Client: A tryptophan sits in a loop at the site I want to bind on the cell wall hydrolase SleB domain-containing protein from a Bacillota bacterium.

The target sequence is: MNVKIDAGKTTVVEVEMKTNVSDSELDLFARLVYSESKGEPYIGQVAVAASVLNRVRHPDYPNSISGVINHVVVANGKKYYQYEPVLNGTIKQPADANAKAAVHDALVGWDPSQGATGFFAYKKVPQTSWVWSRPATVTIADHRFFK

My starting minibinder is: MKMRVTIYADVPPTPEGKELIKQLEDLLNKFVRQEITANEYKNALVSLLRKRFGDKVKIERGPGKVTIIVKTVLTTIIIELEFLQ

Structure prediction before any mutation:
Amino acid sequence: MNVKIDAGKTTVVEVEMKTNVSDSELDLFARLVYSESKGEPYIGQVAVAASVLNRVRHPDYPNSISGVINHVVVANGKKYYQYEPVLNGTIKQPADANAKAAVHDALVGWDPSQGATGFFAYKKVPQTSWVWSRPATVTIADHRFFK
Amino acid sequence: MKMRVTIYADVPPTPEGKELIKQLEDLLNKFVRQEITANEYKNALVSLLRKRFGDKVKIERGPGKVTIIVKTVLTTIIIELEFLQ
Repeated sequence: MNVKIDAGKTTVVEVEMKTNVSDSELDLFARLVYSESKGEPYIGQVAVAASVLNRVRHPDYPNSISGVINHVVVANGKKYYQYEPVLNGTIKQPADANAKAAVHDALVGWDPSQGATGFFAYKKVPQTSWVWSRPATVTIADHRFFK
Repeated sequence: MKMRVTIYADVPPTPEGKELIKQLEDLLNKFVRQEITANEYKNALVSLLRKRFGDKVKIERGPGKVTIIVKTVLTTIIIELEFLQ
């Protein structure tokens, strides 16, 4: 297909894009972003999505979206769910339009988290918590993002 | 997954303006043929336009949409990348 652009005229084309992410994985991803960031500004929802993808690309984390979202670390016989909505079941809530859009923006490379691999609700987490010791990247509304 | 690309480019009919249209067209066709990803396409568009127009290139983001804008006395370019359900 050869699309022509004429100066002074509007050109519109729809492109079918290749993706390695299944519809079920996209749905899970959007549900996570929704459950973690509903009520946050849109840029913060994209940042949460981007942080998940940063884990997927990081060698110390599972190498798939579903693997990262469902990741459980076992230490001293105790289970540490990496995302609270998986533990408490709120991930079962359907995502809204903003969360779905945020997932797509992160998938095409928009990363307002500045390379973060984690985040927390800094107003609700005691300053004695280990997450405060992590190198911060950016704070967006209620979330502090970290590497 | 589908993306709608909307391109409006009103440039002077000079050799430089015609070259810019050709460069925009070549990039679009690479994306249409899936030789580059959506992110590579967006980055190449921004790079191409900033080389010519510097800090006059504005980028606006909305849910599932990126708009790249150049407005000068002689040139108006508006490119919109939008995810479709």

Consultant: That is target Trp110. The site also includes the target's N-terminal strand and the helix bearing His104. The structures here are computed, and every verdict on binding is a prediction from a modelled interface, not a measurement. Each design mutates the reference, the best binder so far.

Client: What about Phe31Leu/Phe83Pro? Binder Phe31, in the first helix, touches target Val15 and Met17. Phe83, in the last strand, touches target Met17, His104 and Val108.

Consultant: Predicted affinity falls. Leucine keeps only Val15 and proline only His104, so the smaller side chains probably leave hydrophobic surface uncovered.

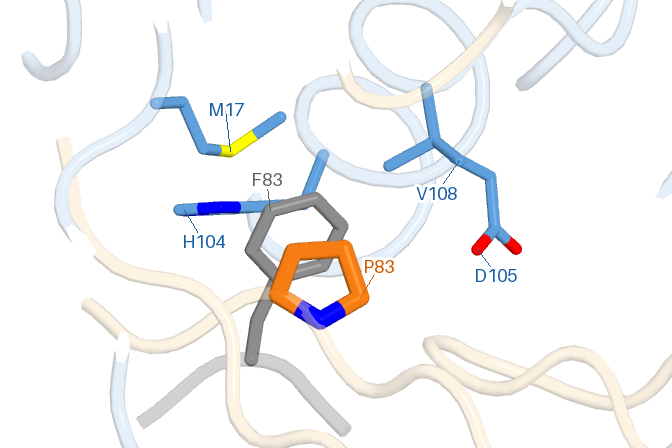
Phe83Pro near target Met17, His104 and Val108, with the old side chain gray, the new orange and target residues blue. Throughout, dashed lines are the polar contacts of just the one model drawn; a bond that most other predictions lack is treated as absent in the text.

Client: And Thr6Ile/Ile7Thr/Pro63Tyr? In the binder's first strand, Thr6 grazes target Val12, while Ile7 contacts target Ile5 and pairs with Thr11's backbone. Loop residue Pro63 rests against target Tyr42.

Consultant: This is predicted to bind more tightly and becomes the reference. Ile6 settles against Val12, and Thr7 preserves the old contacts. Tyr63 stays against Tyr42 and adds backbone hydrogen bonds to it and target Asp105. Either gain could contribute.

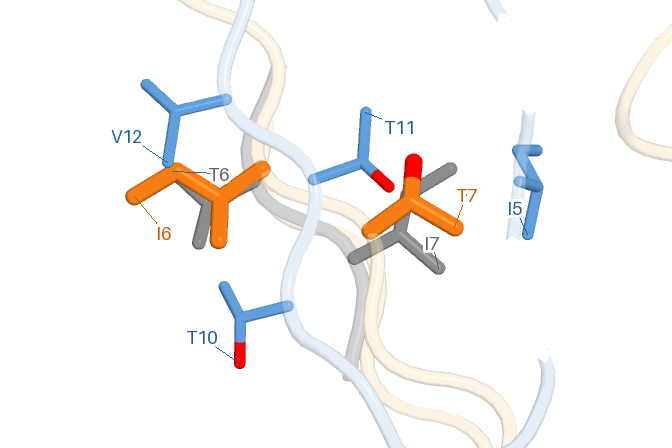
Ile7Thr and Thr6Ile beside target Ile5, Thr11 and Val12.

Client: How does Arg33Tyr/Phe83Thr fare? Binder Arg33, in the first helix, hydrogen-bonds to target Asn2, and Phe83 spans target Met17, His104 and Val108.

Consultant: Computed binding goes down. Tyr33 keeps Asn2 and adds a hydrogen bond to target Met1's backbone, but Thr83 retains only His104. Losing the ring may outweigh the gain.

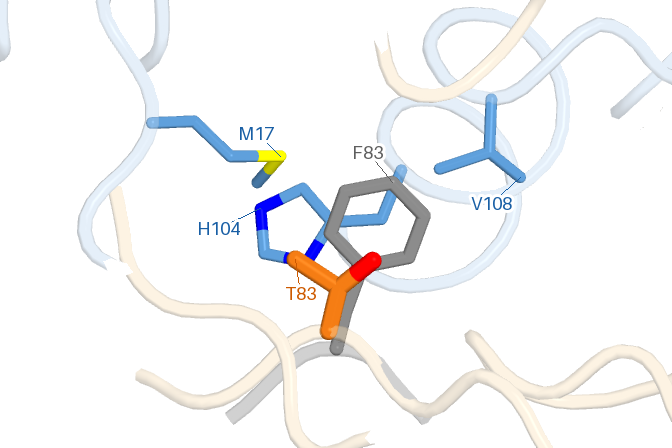
Phe83Thr near target Met17, His104 and Val108.

Client: What of Met1Lys/Lys65Val/Val66Ile? Binder Met1 has backbone bonds to target Glu16 and Met17 and nestles against Met17 and Leu26. In the third strand, Lys65 and Val66 skim target Asp105 and Val108, respectively.

Consultant: These are predicted to destabilize the complex. Ile66 reaches Val108 and Val65 stays marginal, while Lys1 keeps only the backbone pairing with Met17. A charge likely suits that greasy spot poorly.

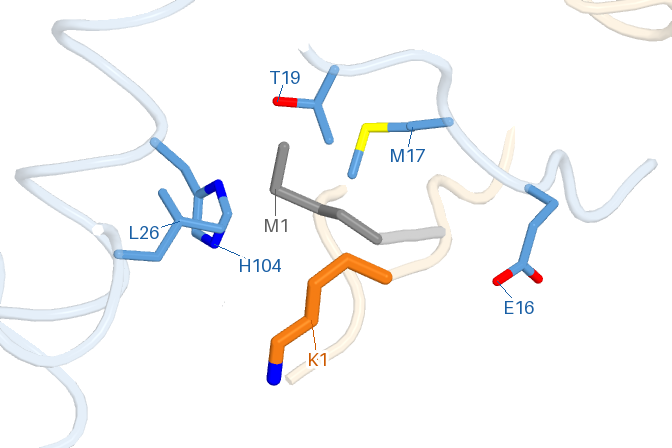
Met1Lys near target Glu16, Met17 and Leu26.

Client: And Gln34Asn/Asn39Gln? Binder loop residue Gln34 bonds to target Glu16's backbone and touches Lys18. Asn39, in the second helix, meets target Val108.

Consultant: Predicted affinity rises, making this the reference. Asn34 hydrogen-bonds to the backbones of both Glu16 and Lys18 and contacts Met17, while Gln39 extends to target Gly109. Each amide's new length may fit its spot better.

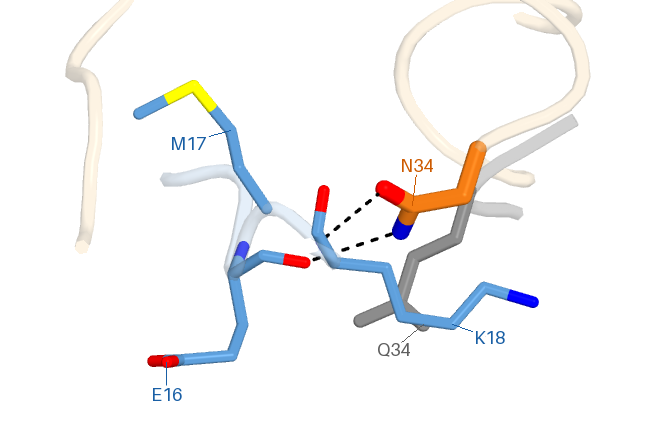
Gln34Asn beside target Glu16, Met17 and Lys18.

Client: What happens with Phe31Tyr/Arg61Lys? Binder Phe31 covers target Val15 and Met17, and Arg61, in the second strand, lies against target Trp110.

Consultant: The pair is predicted to bind much more weakly. Lys61 still meets Trp110, but Tyr31 and binder Asn34 both lose Met17. The hydroxyl may be unwelcome there, or lysine may cover the indole less well than arginine's flat guanidinium.

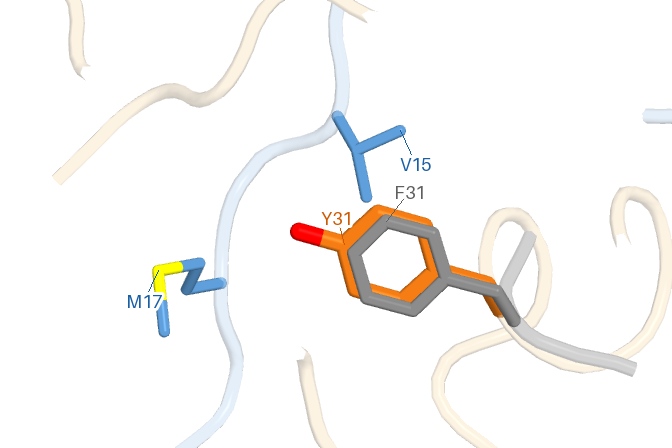
Phe31Tyr beside target Val15 and Met17.

Client: How about Ile21Met/Leu28His, in the binder's first helix? Ile21 touches target Ile5 and Ala7, and Leu28 touches target Val3, Ile5 and Val13.

Consultant: Computed binding is essentially unchanged, so the reference stands. Both replacements keep the same partners, suggesting some tolerance along this face.

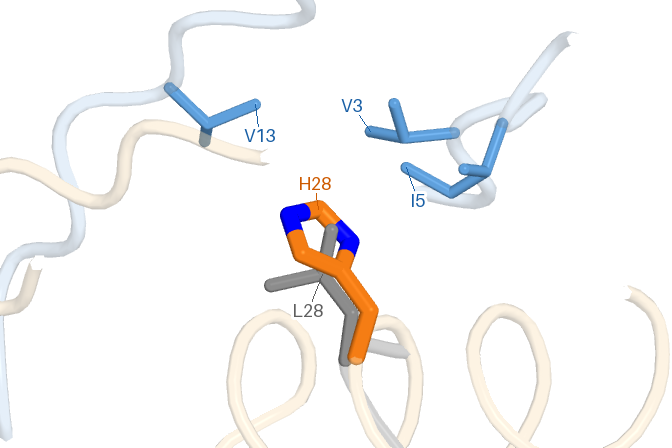
Leu28His among target Val3, Ile5 and Val13.

Client: And Thr7Gln/Ile21Trp/Phe31Tyr? Binder Thr7 contacts target Ile5 and Thr11, Ile21 meets target Ile5 and Ala7, and Phe31 meets target Val15 and Met17.

Consultant: Predicted affinity falls sharply, and the binder's placement becomes too uncertain to read contacts. Crowding by the larger side chains is only a guess.

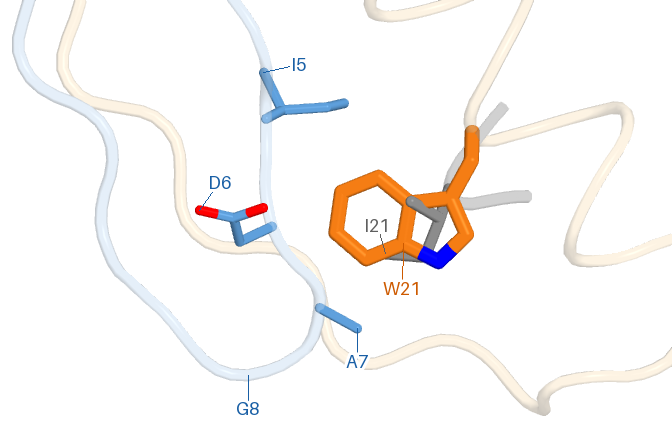
Ile21Trp near target Ile5 and Ala7.

Client: What about Asp10Gly/Gln85Phe? Binder Asp10, in the first strand, touches target Gly8, and the terminal Gln85 just brushes target His104.

Consultant: They are predicted to diminish binding greatly. Phe85 gains target Lys100, Ala101 and His104, yet Gly10 nearly loses Gly8, and binder Asn34 and Gln39 slip off target Met17 and Gly109. Glycine's flexibility might loosen the strand, or the new ring might shift the binder.

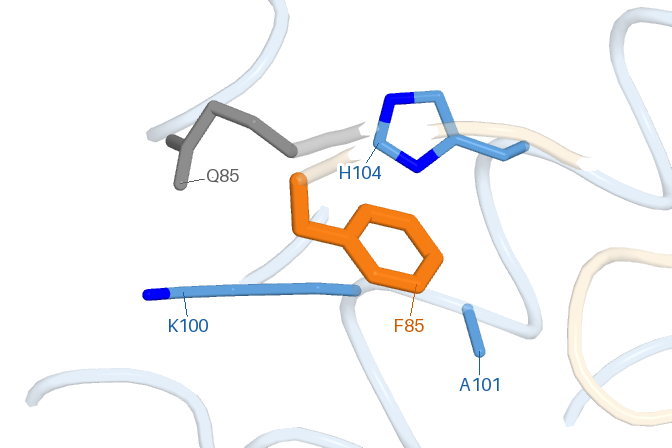
Gln85Phe beside target Lys100, Ala101 and His104.

Client: And Arg33Asn/Lys42Ile? Binder Arg33 now only grazes target Met1 and Asn2. Lys42, in the second helix, leans on target Val108.

Consultant: This pair is predicted to stabilize the complex and is carried forward as the reference. Asn33 hydrogen-bonds to target Met1's backbone, and Ile42 gives Val108 a nonpolar partner. Both plausibly help, though neither is isolated.

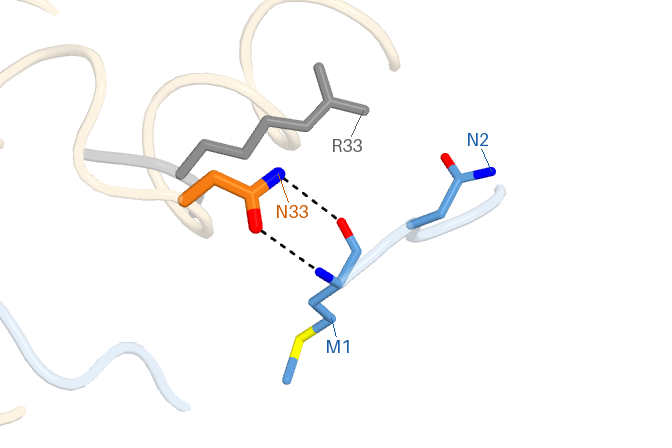
Arg33Asn beside target Met1 and Asn2.

Client: How does Leu28Phe/Phe31Arg/Phe83Tyr do? Binder Leu28 touches target Val3 and Ile5, while the two phenylalanines share target Met17.

Consultant: Computed binding goes down steeply. Phe28 adds target Val13 and Tyr83 keeps the old ring's contacts, but Arg31 hardly reaches target Val15 or Met17. Replacing that hydrophobic cover with a charge is the likeliest cost.

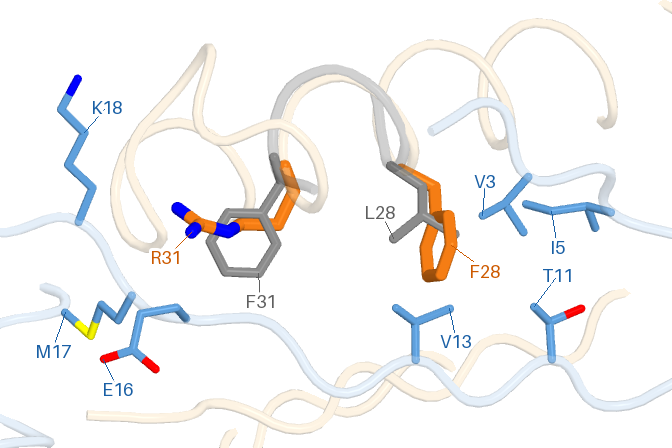
Leu28Phe and Phe31Arg near target Val3, Ile5, Val13 and Met17.

Client: What of Ile21Arg/Phe31Leu/Arg61Ser? Binder Ile21 sits on target Ile5 and Ala7, Phe31 on target Val15 and Met17, and Arg61 on target Trp110.

Consultant: The design is predicted to bind far more weakly, with no dependable bound arrangement. Contacts cannot explain this, although disturbing several packing sites together could.

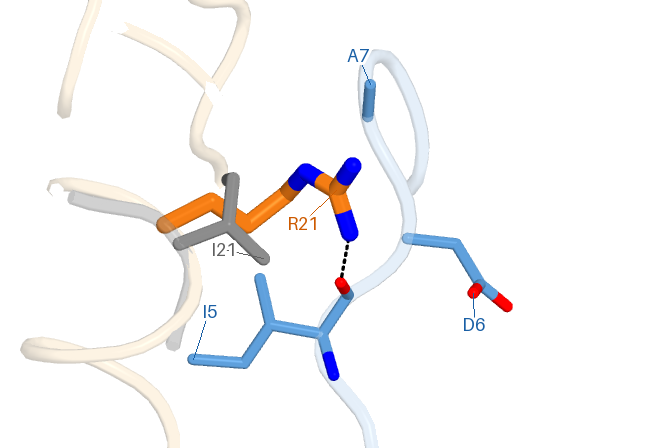
Ile21Arg near target Ile5, Asp6 and Ala7.

Client: And Arg4Lys/Gln85Val? Binder Arg4, in the first strand, touches target Val12 and forms a salt bridge with Glu14. Gln85 skims target His104.

Consultant: Predicted affinity holds about level, and the reference stays. Lys4 keeps Val12 without the salt bridge, and Val85 finds no lasting partner. That bridge seems dispensable.

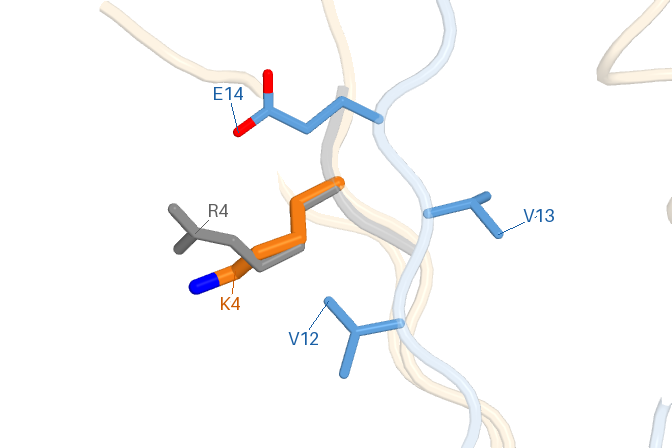
Arg4Lys beside target Val12 and Glu14.

Client: What about Lys2Ile/Phe83Thr? Binder Lys2, in the first strand, lies along target Glu16, and Phe83 against target Met17, His104 and Val108.

Consultant: Here computed binding goes down heavily. Ile2 contacts target Glu14 instead, and Thr83 makes just a hydrogen bond to His104. That probably cannot replace the ring's packing, and removing a positive charge near glutamates may add to the loss.

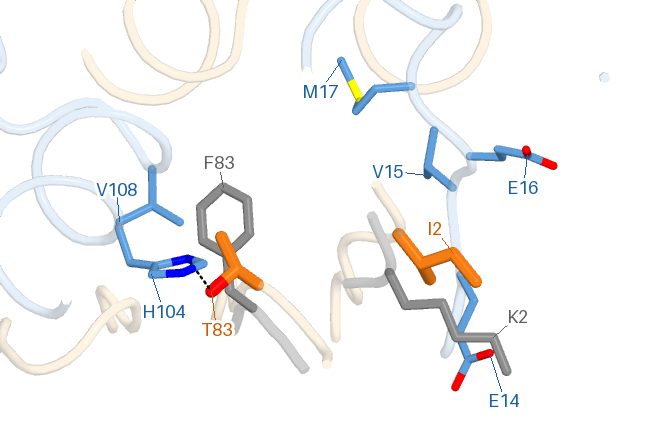
Phe83Thr and Lys2Ile near target Glu14, Glu16, Met17, His104 and Val108.

Client: And Asp10Glu/Tyr63Pro/Phe83Glu? Binder Asp10 touches target Gly8, Tyr63 bonds through its backbone to target Tyr42 and Asp105, and Phe83 covers target Met17, His104 and Val108.

Consultant: These are predicted to destabilize the complex severely. Glu10 scarcely meets Gly8, and Pro63 loses the hydrogen bonds. Glu83 bonds to His104 but abandons Met17 and Val108, and sits near Asp105, where like charges probably repel.

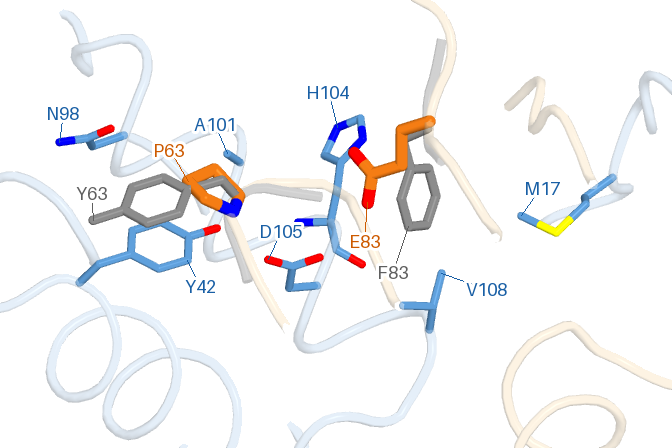
Phe83Glu and Tyr63Pro near target Met17, Tyr42, His104, Asp105 and Val108.

Client: How about Gly62Glu/Tyr63Pro? Binder Gly62, in the second strand, lightly brushes target Tyr42, Asp105 and Trp110, beside Tyr63's bonds to Tyr42 and Asp105.

Consultant: The mutations are predicted to diminish binding. Glu62 only grazes Asp105, and Pro63 touches Tyr42 without the hydrogen bonds. Proline lacks a backbone NH, which may matter, as may the added negative charge.

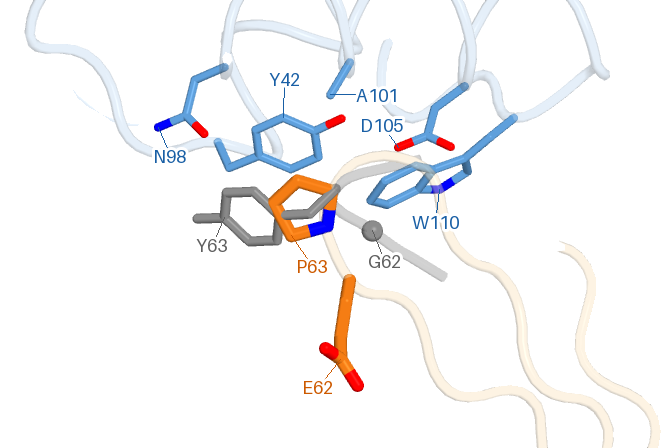
Tyr63Pro and Gly62Glu near target Tyr42, Asp105 and Trp110.

Client: Which design is best overall?

Consultant: The one combining Thr6Ile/Ile7Thr/Pro63Tyr, Gln34Asn/Asn39Gln and Arg33Asn/Lys42Ile. It is predicted to bind much more tightly than the start, with a confidently modelled interface.

Its sequence is: MKMRVITYADVPPTPEGKELIKQLEDLLNKFVNNEITAQEYINALVSLLRKRFGDKVKIERGYGKVTIIVKTVLTTIIIELEFLQ

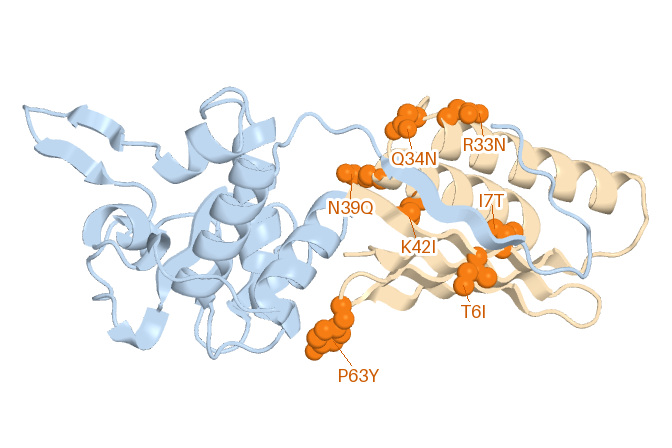
The whole final complex, with the target pale blue, the binder pale orange and side chains that differ from the start as orange spheres.

Client: So what does this target want?

Consultant: The predictions favor a first strand that pairs backbone to backbone with the target's N-terminal strand, and hydrophobic cover for target Met17 from binder Met1, Phe31 and Phe83. Every design replacing one of those loses predicted affinity, though always alongside other mutations.

Around that core, they favor short amides at binder 33 and 34 for bonding to target backbone, Ile6 against target Val12, Gln39 and Ile42 against target Val108, and Tyr63 by target Tyr42. Binder Arg61 is best kept on target Trp110, and Asp10 by target Gly8. They disfavor charges or smaller side chains around target Met17, tyrosine at binder 31, proline at binder 63 and acidic residues near target Asp105.